A phenylalanine near the end of the target chain was the most distinctive residue of this site, lying among isoleucines and a tyrosine in a largely helical surface edged with charged side chains. The target was PTS mannose transporter subunit IIC from an unclassified Fusobacterium, possibly just one domain of it, and the binder was a 79-residue minibinder. Every structure and binding outcome here came from computation, and none from experiment.

Target sequence: MGNQIWVAVLCHGNWGKELIEDIKKLFGLKNKFLVFPLLPNMSVEEYREEVEKVLKVAPQNTILISDLYGGTTSNTAIYLGIKYNLNAISGLSFSVILEIDKEEKVEKILEVLFLKQNKNVICVNLIEEFKKI

Starting binder: SLKKLLEEILKLAEKKKKTTDPEEKKRLKKEIDKLFDEAMEEAKKRGSGSDFLQGMLEDFKRRPNFDLEMFRFFVEKIN

Predicted complex (target, then binder):
């Protein structure tokens, strides 16, 4: 209904949830941030299924962001990103979230993060990395 | 080849999931771990994307009972 981007945050443990909450308190956030903590008691299959339930109803302007390059959250983001034709990046941080939330289109997010020098962010386009294998 | 190693890992992992004998599961786990090590050595021989692939495979190896659906997907996509 709105023109919000959905941002699915896949993180090891609860730190990503705390990060998003703090950013909301300090700066506000205009886009929809959905946090999916991978907890120690979850299987990877359970985690993937939990994220997938939300992605099935997510709009096409959804983007996934993971916290650990080469880790479980990144692998899950790649799998689901490809399955649902969504973009996925790695490099969850305060800076990356602020850069993402400045935009209303995923194409512009990718442009800002990857097509020009940006001193505020260090991140990876997971879909482009996967194409290299 | 890397793909053949990964296909063998998938076969053994599927067998391990179906097996109820603890000693057979243990034997399969050891065999799978050896194949992951071989696969990571093969992955090092690739140029662009080698680091990404090694990290992905190490993550699968590290996880007890890794997600077979995700693993199968990645194996099918690797050349």
């Amino acid at each position: 209904m709105g023109n919000q981007i959905w941002v699915a945050v896949l993180c090891h443990g609860n730190w990503g949830k705390e990060l998003i909450e703090d950013i909301k308190k300090l700066f506000g956030l205009k886009n929809k941030f959905l946090v999916f903590p991978l907890l120690p008691n979850m299987s990877v299959e359970e985690y993937r299924e939990e994220v997938e339930k939300v992605l099935k109803v997510a709009p096409q302007n959804t983007i996934l962001i993971s916290d650990l390059y080469g880790g479980t959250t990144s692998n899950t983001a790649i799998y689901l990103g490809i399955k649902y034709n969504l973009n996925a990046i790695s490099g969850l941080s305060f800076s990356v979230i602020l850069e993402i939330d400045k935009e209303e289109k995923v194409e512009k997010i990718l442009e800002v993060l990857f097509l020009k020098q940006n001193k505020n962010v260090i991140c990876v386009n997971l879909i482009e990395e996967f194409k290299k294998i | 080849s890397l793909k053949k190693l990964l296909e063998e890992i998938l076969k053994l992992a599927e067998k391990k999931k179906k097996t109820t004998d603890p000693e057979e599961k243990k034997r399969l786990k050891k065999e799978i771990d050896k194949l992951f090590d071989e696969a990571m050595e093969e992955a090092k021989k690739r140029g662009s994307g080698s680091d990404f692939l090694q990290g992905m495979l190490e993550d699968f190896k590290r996880r007890p009972n890794f997600d077979l659906e995700m693993f199968r997907f990645f194996v099918e996509k690797i050349n």

In the starting model, binder helix 3 lay against target Tyr69, Gly71, Thr72 and Asn75, while helix 4 met target Arg48, Tyr79 and Lys83. Both reached target Ile78 and Phe130. A script chose the mutations, and each variant was compared with its parent, the best design up to that point. Below, residues belong to the binder unless marked as the target's.

## Variant 1

The short version for M56P/R63Y/E69W/F74S: predicted binding was far worse. No reliable pose emerged, leaving only the old contacts as a guide. Glu69 had formed salt bridges with target Arg48 and Lys83, which tryptophan cannot do, and serine lacks the ring that Phe74 had laid on target Ile78 and Phe130. Proline may also have disrupted helix 3.

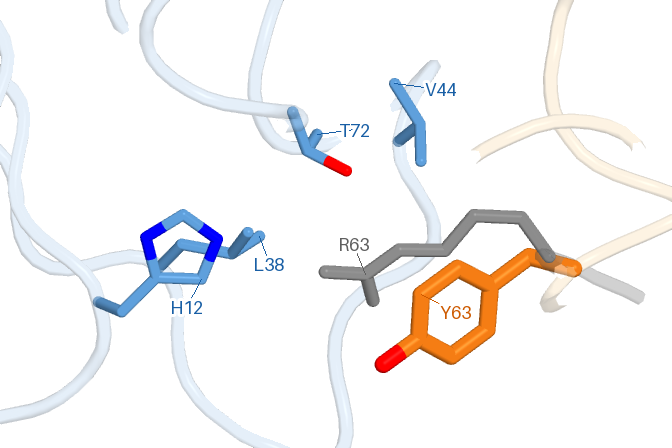
R63Y laid onto the parent's pose near target Val44 and Thr72, with the old side chain gray, the new one orange and target residues blue. Here and below, any dashes link polar atoms that lie close in one sampled model; the discussion ignores those that don't recur across predictions.

## Variant 2

Judged against the parent, the K15E/S48K/R63Q variant's predicted hold was neither firmer nor looser. Gln63 stayed against target Val44 but gave up the arginine's hydrogen bond to target Thr72, suggesting that bond was dispensable. Position 15 remained off the interface, and position 48 only grazed target Lys132.

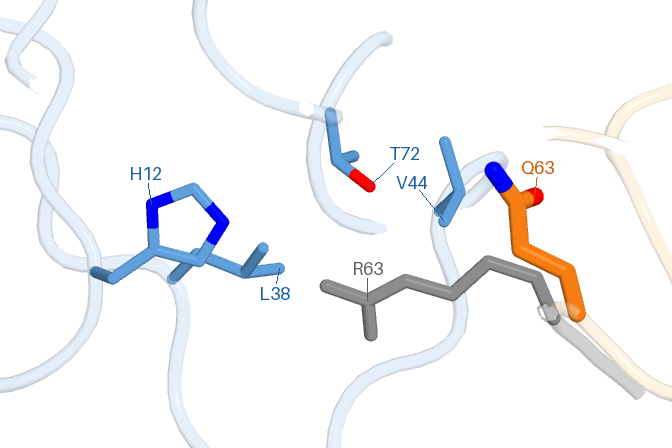
R63Q beside target Val44 and Thr72.

## Variant 3

D67S/E69Q/F74T was strongly unfavorable for predicted binding, and the binder could not be placed with confidence. Both acids that had paired with target Arg48 became neutral, while a small polar residue replaced Phe74 in helix 4. Either the lost charge or the lost packing could have been responsible.

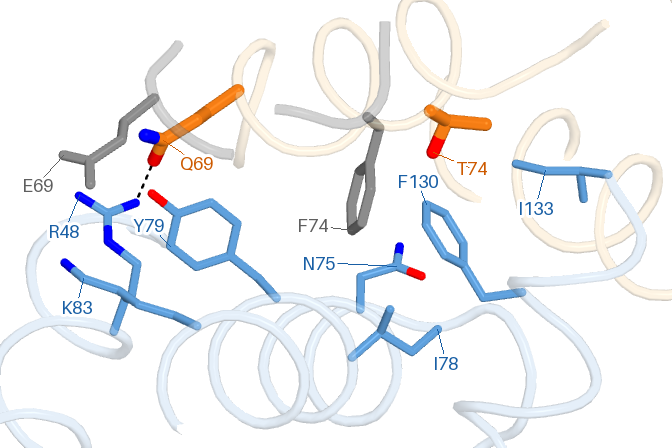
E69Q and F74T with target Arg48, Tyr79, Lys83 and Phe130.

## Variant 4

The set E23A/F52L/G55A outperformed the parent in predicted binding and became the new parent. Leu52, in helix 3, kept all the phenylalanine's partners: target Tyr69, Ile78, Glu129, Phe130 and Ile133. Ala55 rested on target Gly70, which glycine had scarcely reached, and position 23 made no contact. A methyl group plausibly filled a small gap and steadied the helix, though no mutation was tested alone.

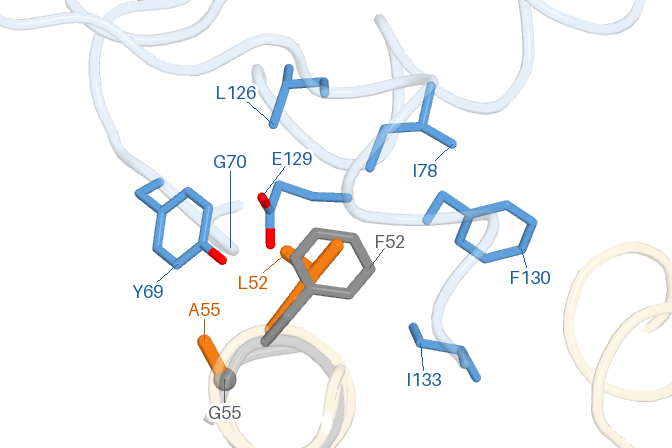
F52L and G55A among target Tyr69, Gly70, Ile78 and Phe130.

## Variant 5

As for D51P/F66I/K77R, the binder was predicted to bind about as well as before. Pro51 removed an acid from the vicinity of target Glu129, with no net benefit. Arg77 lay on target Phe130 as the lysine had, and Ile66, in the loop between helices 3 and 4, only brushed target Glu45. The parent was kept.

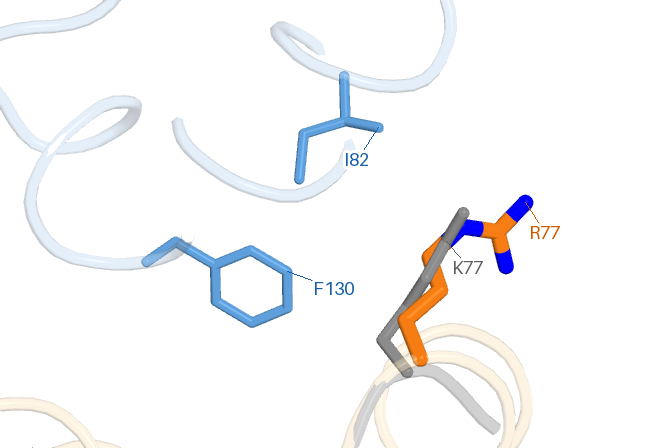
K77R beside target Ile82 and Phe130.

## Variant 6

In short, R46V/G49F/L52M gave worse predicted binding. Met52 kept the leucine's partners, added target Leu126 and made a backbone hydrogen bond to target Tyr69, while loop positions 46 and 49 lost only faint contacts. The contacts did not explain the decline, although the loop may have needed glycine's flexibility.

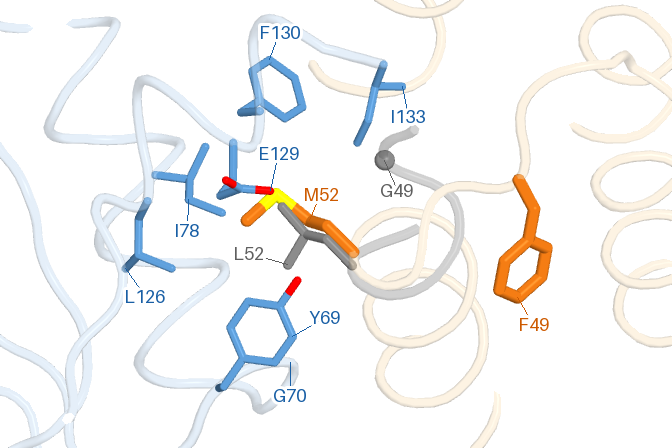
L52M and G49F with target Tyr69, Leu126, Phe130 and Ile133.

## Variant 7

Against the parent, the G49W/M56N/D67I variant's modelled hold was much looser, with no trustworthy pose. Met56 had spanned target Asn75 and Phe130, a job that the shorter, polar asparagine seemed ill suited to. Isoleucine could not replace Asp67's salt bridge to target Arg48, and loop Gly49 again gave way to a bulky ring.

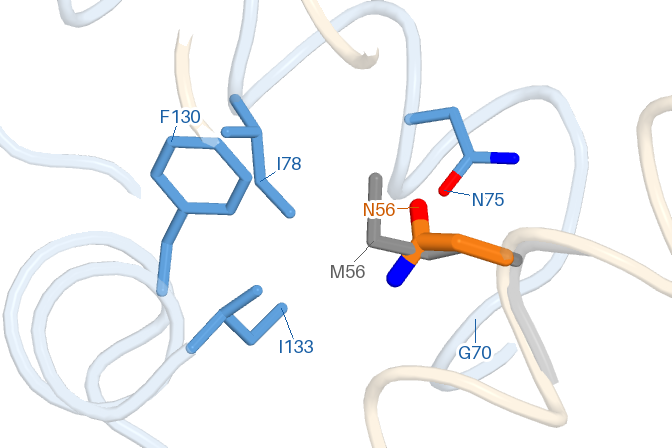
M56N laid onto the parent's pose near target Asn75 and Phe130.

## Variant 8

K17D/A55G/F60K was unfavorable in the prediction. Returning to Gly55 reduced the packing on target Gly70 to a light touch, consistent with the methyl group having helped. However, positions 17 and 60 also lost slight contacts with target Glu45 and Asn75, respectively, and a charge in place of Phe60 may have unsettled the binder's own packing.

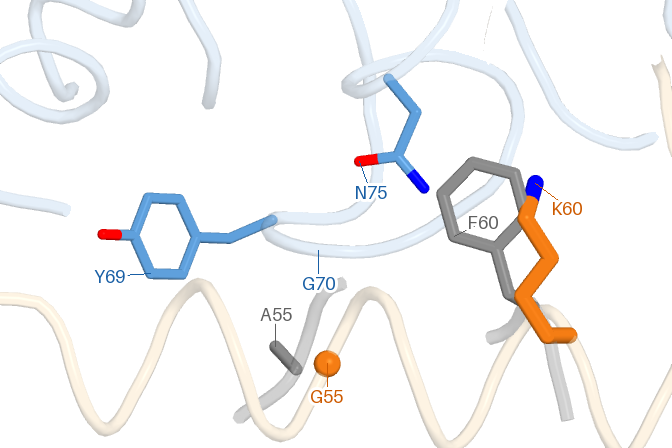
A55G and F60K near target Tyr69, Gly70 and Asn75.

## Variant 9

The set L52I/L53P/R63A/F74L underperformed the parent by a wide predicted margin. Ile52 no longer reached target Phe130 or Ile133, and Leu74 kept only target Phe130, losing target Asn75, Ile78 and Tyr79. Ala63 left the interface, and Pro53 put a poor helix former into helix 3. Both 52 and 74 stayed hydrophobic, so their lost contacts suggested that shape mattered too.

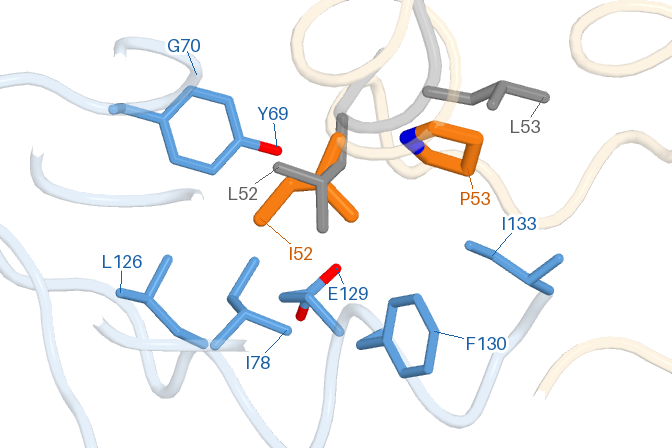
L52I and L53P with target Tyr69, Ile78, Phe130 and Ile133.

## Variant 10

With E7R/R63Q/F66I/K77R, the binder ended up with better predicted binding, and this variant became the parent. Gln63 kept target Val44 while releasing target Thr72, Arg77 stayed on target Phe130, and positions 7 and 66 made no steady contact. Asn79 gained a hydrogen bond to the backbone of target Ile133, but so had it in the weaker variant 8. All the mutations except E7R had appeared in neutral variants, and the source of the gain remained unclear.

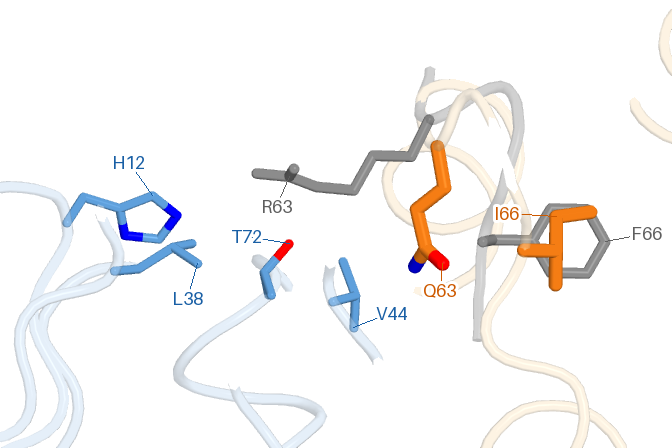
R63Q and F66I near target Val44 and Thr72.

## Variant 11

The short version for G49F/L52P/E69N/N79V: much worse computed binding. Pro52 retained only target Tyr69 of the leucine's five partners. Asn69 lost both salt bridges and the hydrogen bond to target Tyr79, and Val79 lost the bond to target Ile133. Phe49 gained packing on target Lys132, evidently too little to offset losses on both helices.

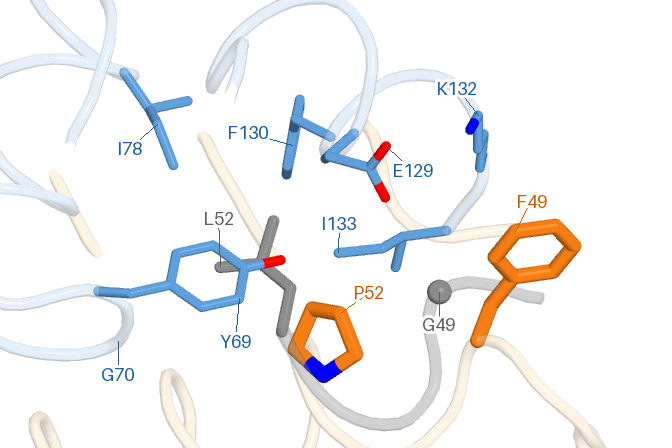
L52P and G49F with target Tyr69, Phe130, Lys132 and Ile133.

## Variant 12

Judged against the parent, the D59L/M70N/R77M/N79Y variant's predicted grip was far looser, and its pose shifted. Asp59, in helix 3, had hydrogen-bonded to target Thr72 and Asn75; leucine cannot, and it lay on target Leu68 and Gly70 instead. Asn70 abandoned the methionine's place against target Arg48, Asn75 and Tyr79 for target Val44 and Thr72. Met77 still touched target Phe130, but Tyr79 left the interface. Losing the anchors at 59 and 70 may have let the binder slide.

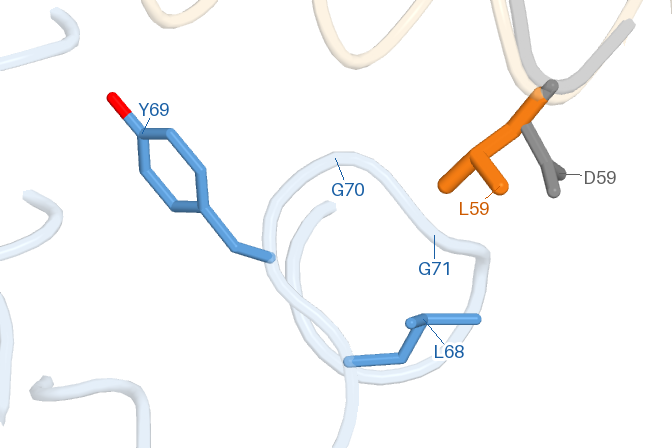
D59L near target Leu68, Gly70 and Gly71, with the old binder laid onto the new pose.

## Variant 13

S48V/D51S/L52H/L53R had an unfavorable effect on modelled binding. His52 hydrogen-bonded to target Tyr69 but lost target Ile78, Glu129 and Phe130, probably a poor trade on such a nonpolar patch. Arg53 kept the contact with target Ile133, while positions 48 and 51 drew back from the target.

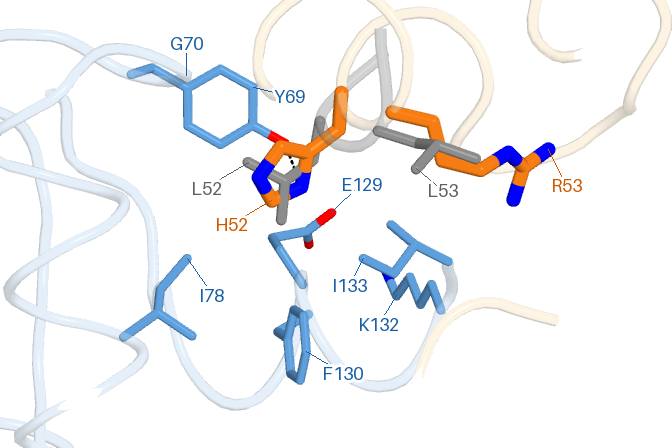
L52H and L53R with target Tyr69, Ile78, Phe130 and Ile133.

## Variant 14

The set L52W/L53V/A55F/E69D fell far short of the parent in predicted binding. Asp69, one carbon shorter than glutamate, kept the salt bridge to target Arg48 but lost target Lys83 and Tyr79, and sat near the like charge of target Glu45. Trp52 and Phe55 both touched the target, yet Met56 lost target Asn75 and Phe130, suggesting that the larger rings propped helix 3 away.

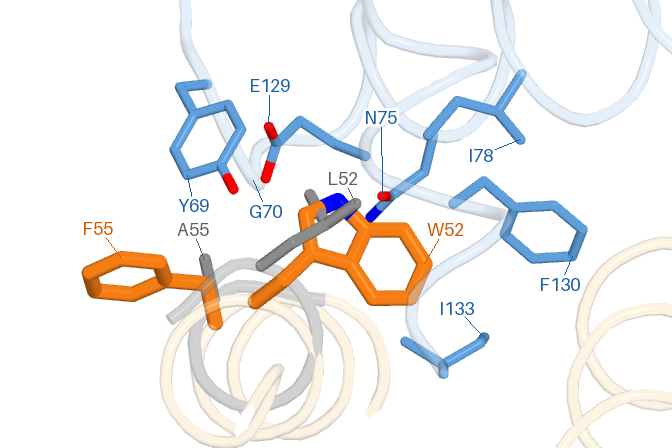
L52W and A55F with target Tyr69, Gly70, Asn75 and Phe130.

## Variant 15

As for G49Y/M56S/D59Q/I78Y, the binder was expected to bind much worse. Gln59 touched only target Gly71 and made none of the aspartate's hydrogen bonds, so polarity alone appeared insufficient there. Ser56 hydrogen-bonded to target Asn75 but no longer reached target Phe130. Tyr78 stayed on target Ile133, and Tyr49 found no partner.

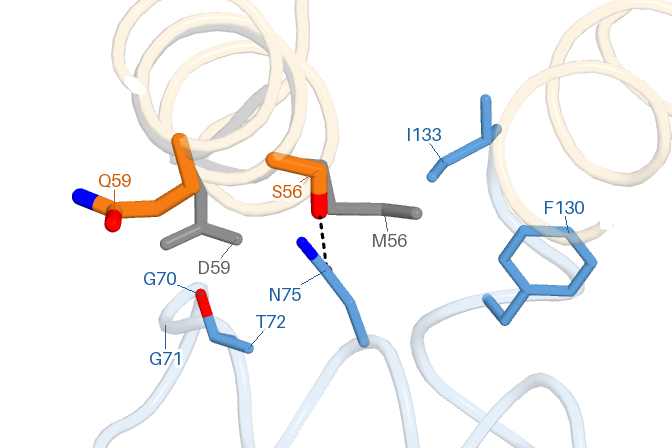
D59Q and M56S with target Gly71, Thr72, Asn75 and Phe130.

## Variant 16

In short, R46F/S48Q/D51E/A55V left predicted binding about the same. Val55 touched target Tyr69 as well as Gly70, Phe46 settled on target Ile133, and Gln48 remained on target Lys132, while Glu51 made little contact. Extra packing around the rim was apparently tolerated without reward, and the parent stayed.

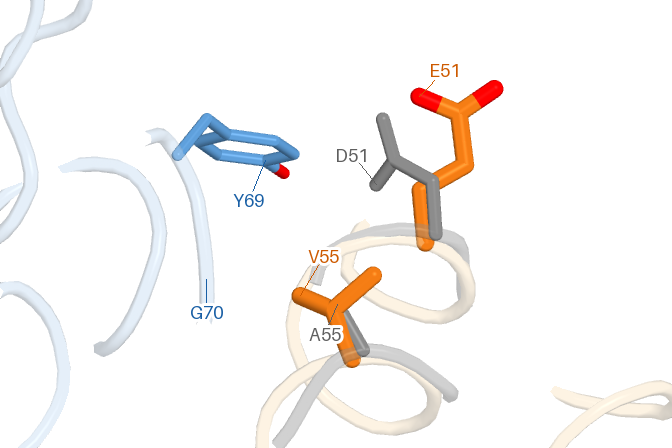
A55V and D51E beside target Tyr69 and Gly70.

## Variant 17

Beside the parent, the K17R/K18A/S48K/D51P variant's computed hold was essentially unchanged. Arg17, in helix 1, formed a salt bridge with target Glu45, Lys48 stayed on target Lys132, and Pro51 again removed the acid near target Glu129. Asn79 lost its bond to target Ile133. These peripheral changes either mattered little or cancelled out, and none was carried forward.

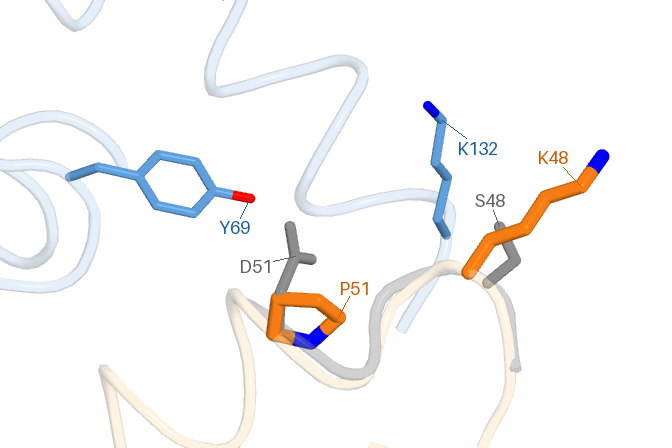
S48K and D51P near target Tyr69 and Lys132.

## Variant 18

L52F/E69D/F73K was highly unfavorable for predicted binding and yielded no dependable pose. Phe52 had been compatible with the starting interface, which pointed suspicion toward helix 4. There, the acid at 69 was shortened again, and lysine replaced a ring that had rested on target Tyr79 and Ile82, bringing positive charge toward the stretch bearing target Lys83.

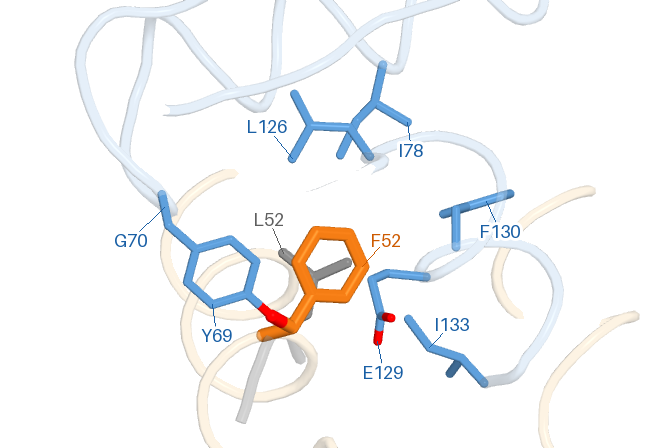
L52F with target Tyr69, Ile78, Phe130 and Ile133.

## What the predictions favored

Variant 10 was the best design overall, carrying E7R/E23A/F52L/G55A/R63Q/F66I/K77R. Its predicted binding was far better than the starting design's, and its interface was modelled with confidence.

Final binder: SLKKLLREILKLAEKKKKTTDPAEKKRLKKEIDKLFDEAMEEAKKRGSGSDLLQAMLEDFKRQPNIDLEMFRFFVERIN

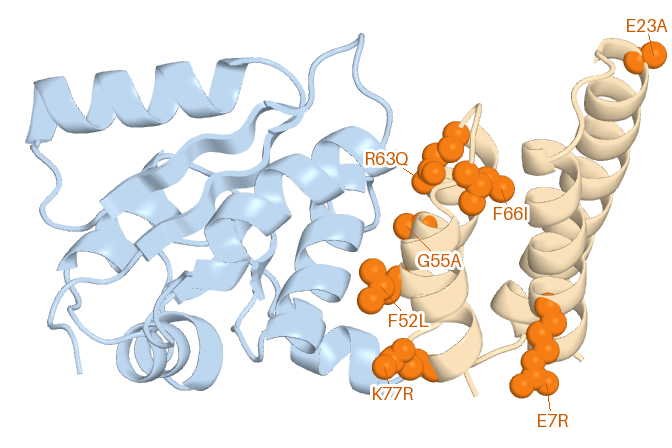
The final complex, with the target pale blue, the binder pale orange and side chains that differ from the start as orange spheres.

Because mutations always came in groups, each positional preference remained an inference. The predictions favored a nonpolar center over target Ile78, Phe130 and Ile133, supplied by Leu52, Met56 and Phe74, with Met70 and Phe73 covering target Tyr79. Position 55 suited a small nonpolar side chain, alanine or valine, against target Gly70.

Around that center, the models favored acids of the proper length: Asp59 for hydrogen bonds to target Thr72 and Asn75, Asp67 for target Arg48, and Glu69 to reach target Arg48, Tyr79 and Lys83 together. Every variant that altered one of these three was predicted to bind far worse. Positions 48 and 51 were permissive, and arginine or glutamine served at 63, as did lysine or arginine at 77.

The changes to avoid, on these predictions, were shortening or neutralizing those acids, putting polar residues in the nonpolar center, placing proline at 52, 53 or 56, exchanging Leu52 even for another hydrophobic residue, and putting aromatic rings at 49 or 55.